Researcher: What surface of the target, a GAF domain-containing protein, does this 63-residue minibinder cover?
Target: MSAMITDAVFQQTFRAMQQKPGVILFTALQWIPQRSSLKRLFTSHPADYPVGGEKTVEISPGWLGTVIEDKKPFLAPDLEALREVFSDSQLIQQLGCGAVINVPVLDQQHNVVGVLALLDAEGKYTQQSVETAVDVINANLSALVQAFEAHPTESPEAPAKDTV
Starting binder: MTFEEFLIEFQYFLINVKDFFAFARRKREKGVDLENDPEFQRALRFIRRMAEYHLEKFEELLQ

Modelled complex:
């Protein structure tokens, strides 16, 4: 699957999410198990929130346990919850966002290949919004999995010197 | 995977371990009973699985 086809799958999913449950900022994040890292492969806001901009986003252990280990959606309905999880919450606020849904995308072997992120205004999202986002993903699951798997894991760069 | 690539990837796992223990410390400071806290137990399962993953990869490099 070429890079142009994978971008089209993510773009199509973004448009579906704009209809239901609604989304201001949509991203597709590749899960890189070797580094416990998320790499942004797609963004609806490339000027402000670019692809490949972060090899590692600071990720709370609670989020990793929920989304990656237990393979469950995550909802942060307000800024307080969002700040507990994401180091870039200030930039997210500048784009008009204050709530996030994360949905893991699972292959046929139930391994996480990536995570879709929907962000919108504080208070916009509920558990029903989560269920709607999951339904949108499941309606096109095999194409989404193929889109994530089309991006090979790059060779790692060493982490910042003062992190270990 | 090369041995050098493994060493770099393992450094990222050490960051996960450091963050996990900071997370555990914060929960203890709030009086949380870690053994019976579902959020902590999920995070611990993640750390255990990643430790097993990295040991497996190292063992493959030795063969």
């Amino acid at each position: 699957m070429s890079a142009m086809i994978t971008d089209a799958v993510f773009q199509q999913t973004f448009r579906a999410m704009q209809q239901k449950p609604g989304v201001i900022l949509f991203t597709a994040l590749q899960w890189i198990p070797q580094r416990s890292s998320l790499k942004r492969l797609f963004t609806s806001h490339p000027a402000d929130y670019p692809v490949g901009g972060e090899k590692t986003v600071e990720i709370s252990p609670g989020w990793l346990g929920t989304v990656i280990e237990d393979k469950k959606p995550f909802l942060a309905p307000d800024l307080e919850a969002l700040r507990e999880v994401f180091s870039d919450s200030q930039l997210i606020q500048q784009l008009g966002c204050g709530a996030v849904i994360n949905v893991p995308v699972l292959d046929q072997q139930h391994n996480v290949v990536g995570v879709l992120a929907l962000l919108d205004a504080e208070g916009k999202y509920t558990q029903q919004s989560v269920e709607t986002a999951v339904d949108v993903i499941n309606a096109n699951l095999s194409a989404l999995v193929q889109a994530f798997e089309a991006h090979p894991t790059e060779s790692p760069e060493a982490p910042a010197k003062d992190t270990v | 995977m090369t041995f050098e690539e493994f060493l770099i990837e393992f450094q990222y796992f050490l960051i996960n371990v450091k963050d996990f223990f900071a997370f555990a410390r914060r929960k203890r400071e709030k009086g949380v009973d870690l053994e019976n806290d579902p959020e902590f137990q999920r995070a611990l399962r993640f750390i255990r699985r990643m430790a097993e993953y990295h040991l497996e990869k190292f063992e493959e490099l030795l063969q």

Modeller: Its two helices cover the target's helical patch from P61 to D70, partly hydrophobic and partly acidic, plus the stretch from W31 to S36 and the tail around P159. All structures and binding outcomes here come from prediction, not measurement.

Researcher: Call the best design so far the template. Binder R49 forms a salt bridge with target E69, and binder Y53 rests against target Q34. How would you summarise R49L with Y53R?

Modeller: Greatly reduced predicted binding. The mutant has no reliable bound position. Leucine cannot pair with E69, a plausible cause, though Y53R may contribute.

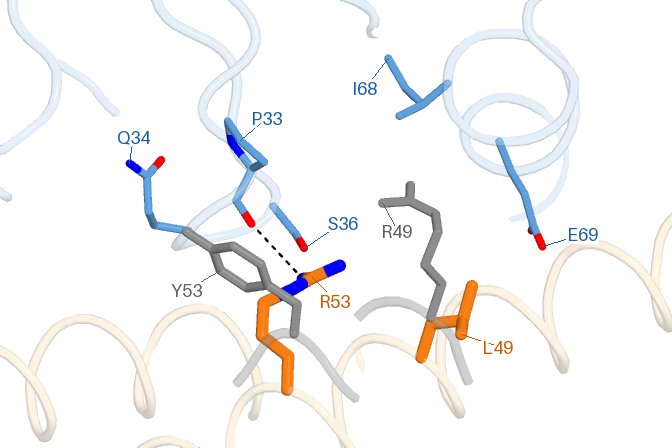
Binder Y53R and R49L near target P33, Q34, S36, I68 and E69, with old side chains gray, new ones orange and target residues blue. Here and below, any dashes link polar atoms that lie close in one sampled model; some don't hold up in repeat predictions, and the text doesn't count them.

Researcher: Binder K18 has no steady partner, and F20 grazes target P61. Is binding lost with K18Q and F20E?

Modeller: Yes, predicted binding declines steeply, and the placement becomes uncertain. A charge beside the nonpolar P61 ring may be costly, but the mutations are not separated.

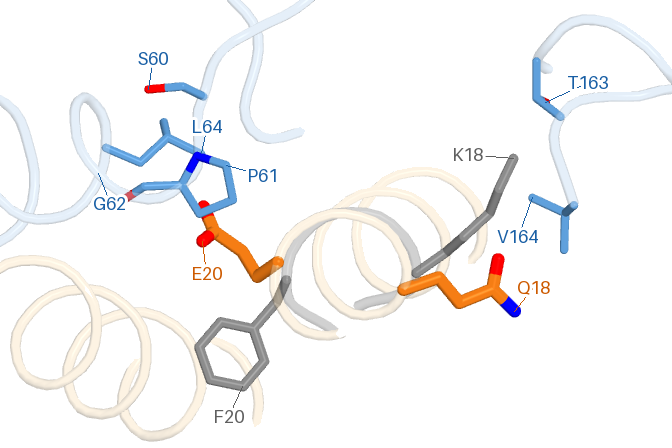
Binder F20E and K18Q, overlaid on the template's pose, near target S60, P61, G62, L64, T163 and V164.

Researcher: Binder F23 lies on target P61 and G62, while M50 brushes target P33 and S36. In what direction, if any, do F23W and M50R move binding?

Modeller: Upward, in the prediction, so this becomes the template. W23 covers the same residues with a broader ring, and R50 hydrogen-bonds to the P33 backbone. Proline and glycine offer a shallow surface suited to a flat ring, and arginine can reach exposed carbonyls, so either could help.

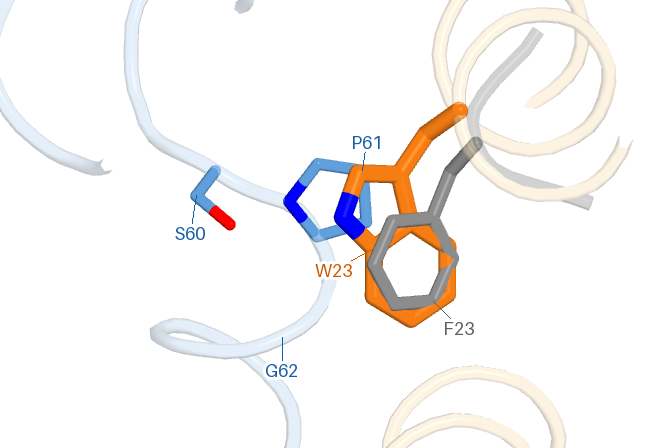
Binder F23W beside target S60, P61 and G62.

Researcher: Binder F13 makes no steady contact, and D19 just reaches target V57 and P61. Does the mutant with F13H and D19L bind more tightly?

Modeller: Yes, it is predicted to, and both carry forward. H13 has no steady partner either, while L19 lightly touches target V57, I59 and P61. Binder R50 gains a hydrogen bond to the Q34 backbone, and N16 loses its bond to target S36. Leucine may suit that nonpolar patch better than aspartate, though its share of the gain is unknown.

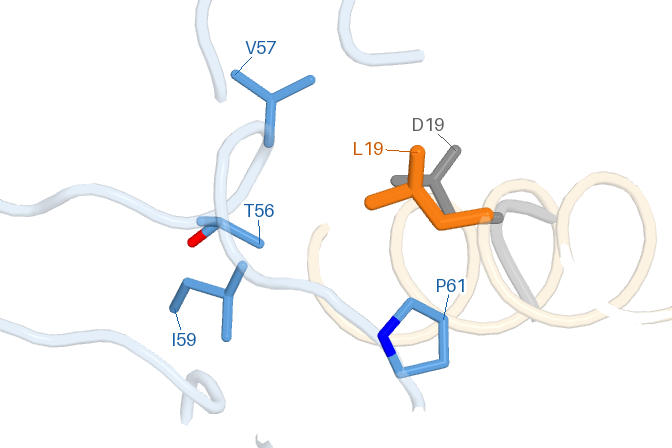
Binder D19L near target T56, V57, I59 and P61.

Researcher: Neither F3 nor L55 of the binder steadily touches the target. Is binding worse or better with F3R and L55R?

Modeller: Better, as modelled, and both join the template. The arginines make no steady contact either, so the interface does not explain the gain.

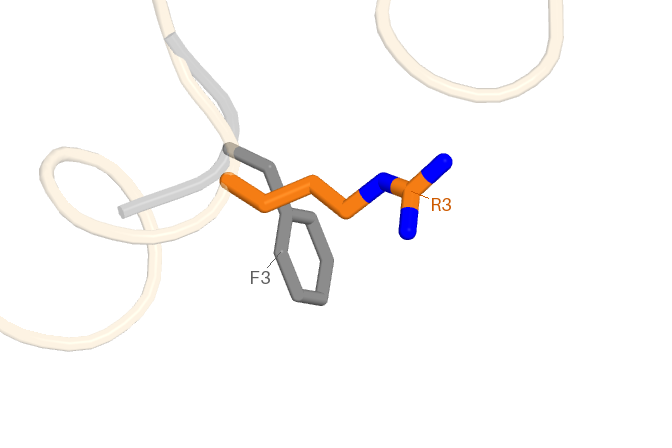
Binder F3R, with no target residue close enough to draw.

Researcher: Binder Q11 sits against target P159, and I15 against V57 and P159. How do you rate Q11W with I15V?

Modeller: Harmful to predicted binding. W11 finds no stable contact, V15 keeps only V57, and binder Y12 loses its hydrogen bond to the target's E157 backbone. The hold on the tail seems to loosen, perhaps because tryptophan fits poorly or valine is too short.

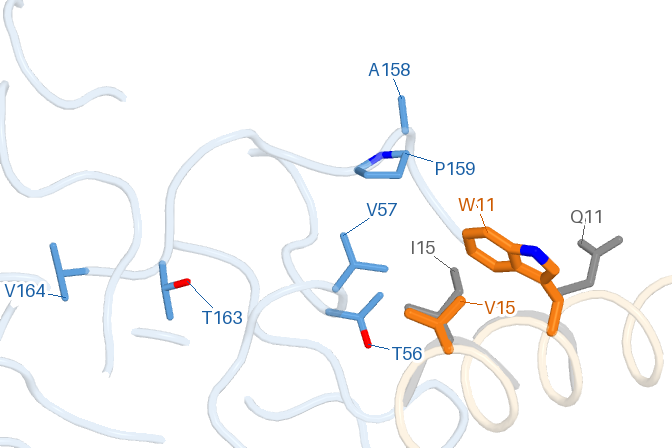
Binder I15V and Q11W near target T56, V57, A158, P159, T163 and V164.

Researcher: Binder R42 lies against target G65 and D70 and hydrogen-bonds to T66. What is the consequence of R42K together with Q11M, at the P159 contact?

Modeller: Sharply reduced binding is predicted. M11 still touches P159. K42 keeps its packing and forms a salt bridge with D70, but lacks the T66 bond, while binder R45 gains a bridge to target E69. Arginine's branched tip may matter beyond its charge, although Q11M could also be responsible.

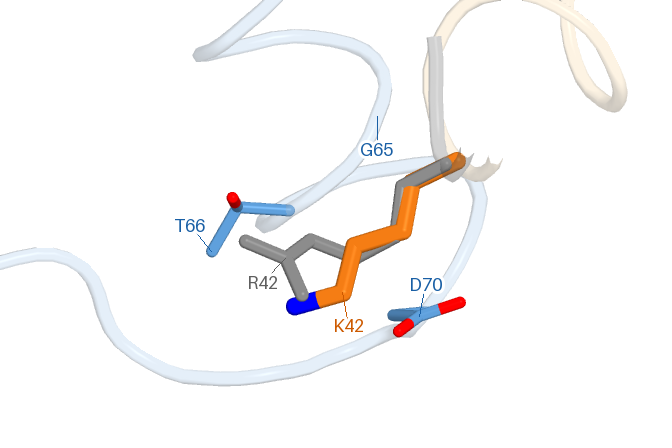
Binder R42K beside target G65, T66 and D70.

Researcher: Binder E9 leans on target Q34, and N16 skims R35, S36, T56 and L64. Is binding lost with E9R and N16Y?

Modeller: Yes, predicted binding falls a long way. R9 still meets Q34, and Y16 settles against target P61 and L64. Arginine may be unwelcome near the target's positive R35, or tyrosine may crowd the interface.

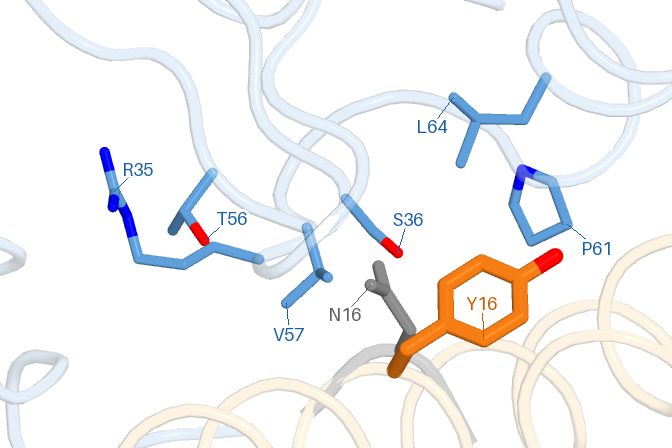
Binder N16Y among target R35, S36, T56, V57, P61 and L64.

Researcher: Binder A43 touches target P61, and R45 lies along E69 and pairs with D70. Which way do A43E and R45E move binding?

Modeller: Far downward in the prediction, with no dependable bound arrangement. E45 would face two acidic residues, and E43 would bring bulk and charge against proline. Either could be disruptive.

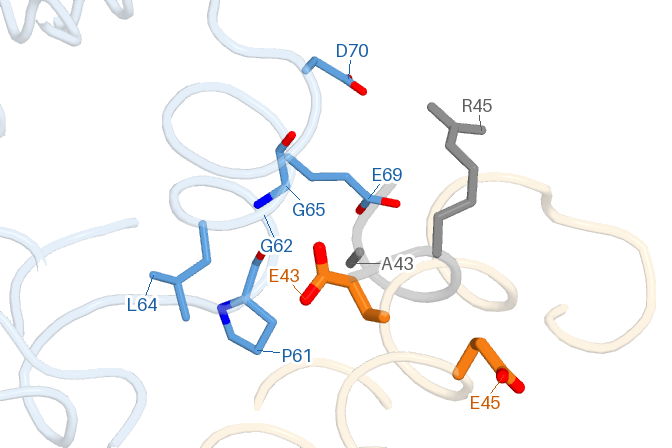
Binder A43E and R45E near target P61, G62, L64, G65, E69 and D70.

Researcher: Binder Y12 contacts target R35, T56 and P159 and hydrogen-bonds to the E157 backbone. Does Y12N, with E9H at the Q34 contact, bind more tightly?

Modeller: No, predicted binding is much weaker. H9 hydrogen-bonds to the Q34 backbone, and N12 to the R35 backbone and target S37. But N12 misses the tail, and binder Q11 and I15 both lose P159. The new bonds apparently cannot replace that packing.

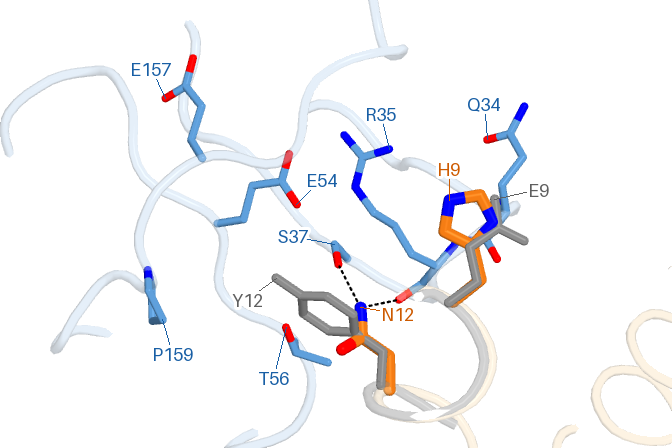
Binder Y12N and E9H near target Q34, R35, S37, E54, T56, E157 and P159.

Researcher: At those same positions, with E9 on Q34 and Y12 spanning R35, T56 and the tail, is binding worse or better with E9D and Y12R?

Modeller: Much worse, as computed. D9 only grazes Q34 and R35, R12 retains just R35, and binder Q11 and I15 again let go of P159. This suggests that tyrosine helps hold the tail in place, though position 9 changes in both mutants.

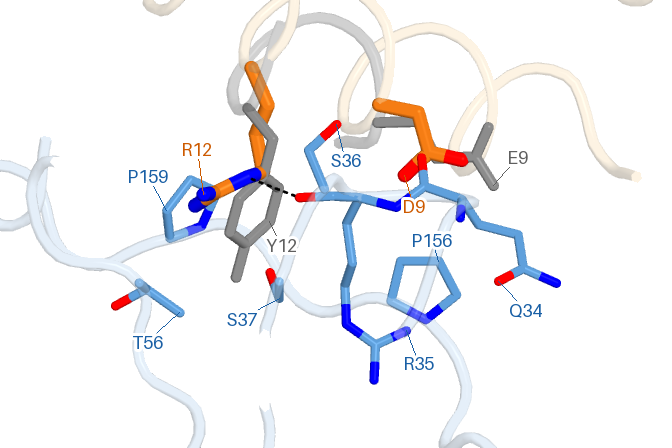
Binder Y12R and E9D near target Q34, R35, S36, S37, T56, P156 and P159.

Researcher: Binder K18 and R28 both lack steady target contacts. How do you rate K18R with R28I?

Modeller: Most likely neutral for predicted binding, so the template stays. R18 just brushes target V164 and I28 has no steady partner, which fits positions peripheral to the interface.

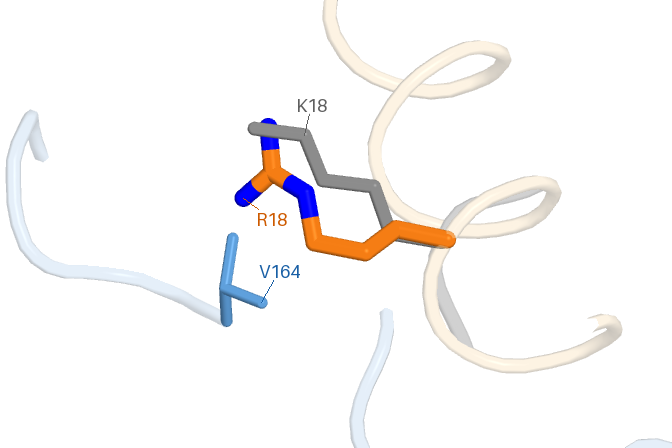
Binder K18R near target V164.

Researcher: Binder R49 pairs with target E69, and R50 hydrogen-bonds to S36 and the backbone of P33 and Q34. How would you sum up R49K with R50Q?

Modeller: Reduced predicted binding. K49 keeps the E69 salt bridge, and binder R45 adds one, but Q50 bonds only to S36. Binder I15 also shifts from target V57 to T56. The missing backbone bonds are the likelier cause, since glutamine is shorter and has fewer hydrogen-bond donors.

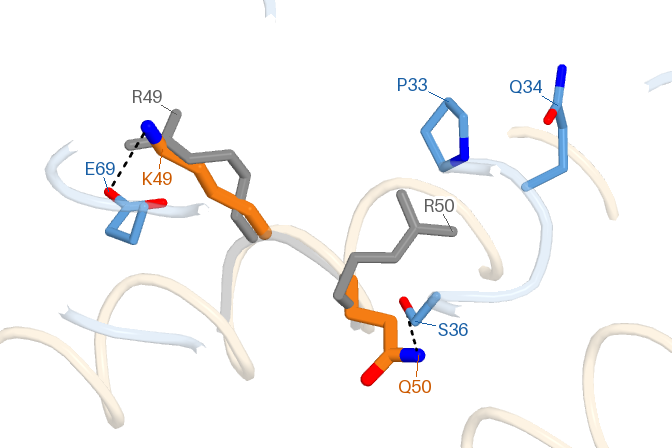
Binder R50Q and R49K near target P33, Q34, S36 and E69.

Researcher: Binder E9 and Q11 rest on target Q34 and P159, respectively. Is binding lost with E9K and Q11Y?

Modeller: Yes, it is predicted to drop heavily. K9 stays on Q34, but Y11 has no steady partner, and binder Y12 loses target R35, E157 and P159. As with tryptophan, a large ring at 11 may unsettle the tail, and lysine could be repelled by R35.

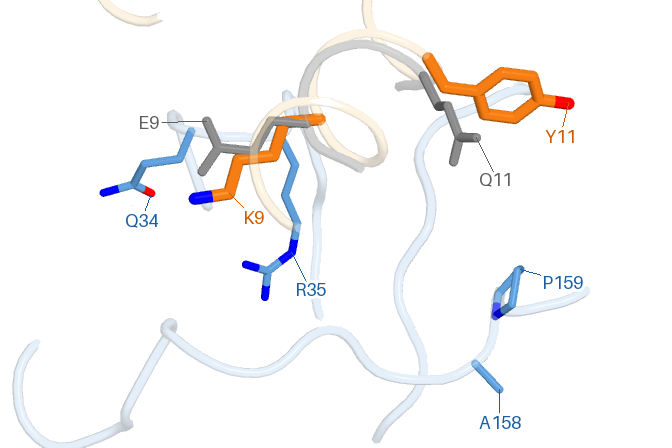
Binder E9K and Q11Y near target Q34, R35, A158 and P159.

Researcher: Binder Y12 has its packing and its E157 bond, while N16 only skims its target neighbours. Where do Y12F and N16Y send binding?

Modeller: Steeply downward, by prediction. F12 keeps target R35, T56 and P159, but has no hydroxyl for the E157 backbone. Y16 again meets P61 and L64. The lost bond and the added bulk are both plausible causes.

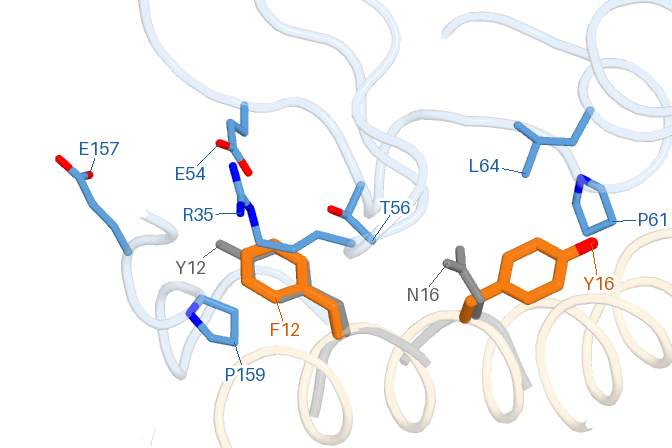
Binder Y12F and N16Y near target R35, E54, T56, P61, L64, E157 and P159.

Researcher: Binder R26 has no steady target contact. Does R26K with N16Y, replacing that lightly touching asparagine, bind more tightly?

Modeller: No, predicted binding is weaker. Y16 lies on P61 and L64, and K26 has no steady partner. Since R26K is conservative, tyrosine is the likely liability despite its extra packing. The steeper falls with N16Y earlier suggest that E9R and Y12F add costs of their own.

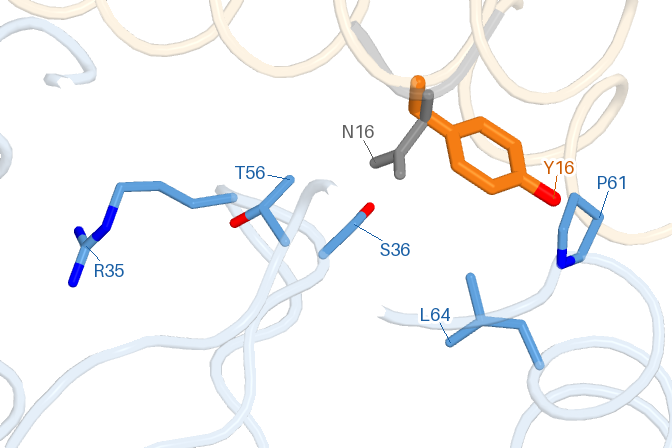
Binder N16Y near target R35, S36, T56, P61 and L64.

Researcher: Binder W23 covers target P61 and G62, and R45 engages E69 and D70. Is binding worse or better with W23I and R45H?

Modeller: Far worse in the prediction, and the mutant cannot be placed with confidence. Isoleucine lacks a flat ring, and the shorter, mostly neutral histidine is a poor partner for D70. Either loss could matter.

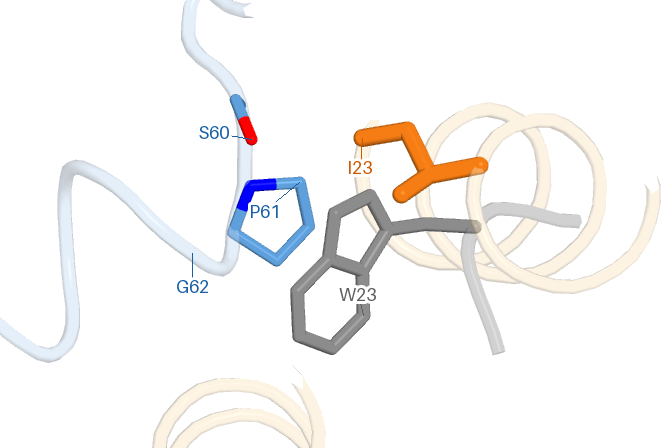
Binder W23I beside target S60, P61 and G62.

Researcher: Which design is best overall?

Modeller: The template carrying F3R, F13H, D19L, F23W, M50R and L55R. It is predicted to bind far better than the start, with a confidently modelled interface.
Final binder: MTREEFLIEFQYHLINVKLFFAWARRKREKGVDLENDPEFQRALRFIRRRAEYHREKFEELLQ

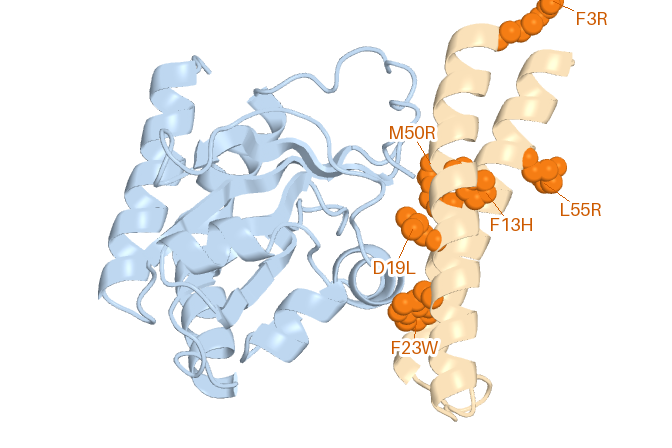
The final complex, with the target pale blue, the binder pale orange and side chains that differ from the start as orange spheres.

Researcher: What does this target want from a binder?

Modeller: The mutations come in pairs, so individual preferences are inferences. Around target P61 and G62, the predictions favor nonpolar binder residues: a broad ring at 23, phenylalanine at 20, leucine at 19 and a small alanine at 43. Binder F46, never varied, fills the neighbouring patch of target W31, L64, I68 and E69.

They favor arginines at binder 42, 45 and 49 facing target T66, E69 and D70, and another at 50 for the backbone of P33 and Q34. On the first helix, they favor E9 against target Q34, with Y12, Q11 and I15 holding the tail at P159.

They disfavor acidic residues near P61 or the acidic patch, large rings at binder 11 or 16, and replacing Y12. Even lysine for arginine is not a safe assumption, and extra contacts alone do not ensure better predicted binding.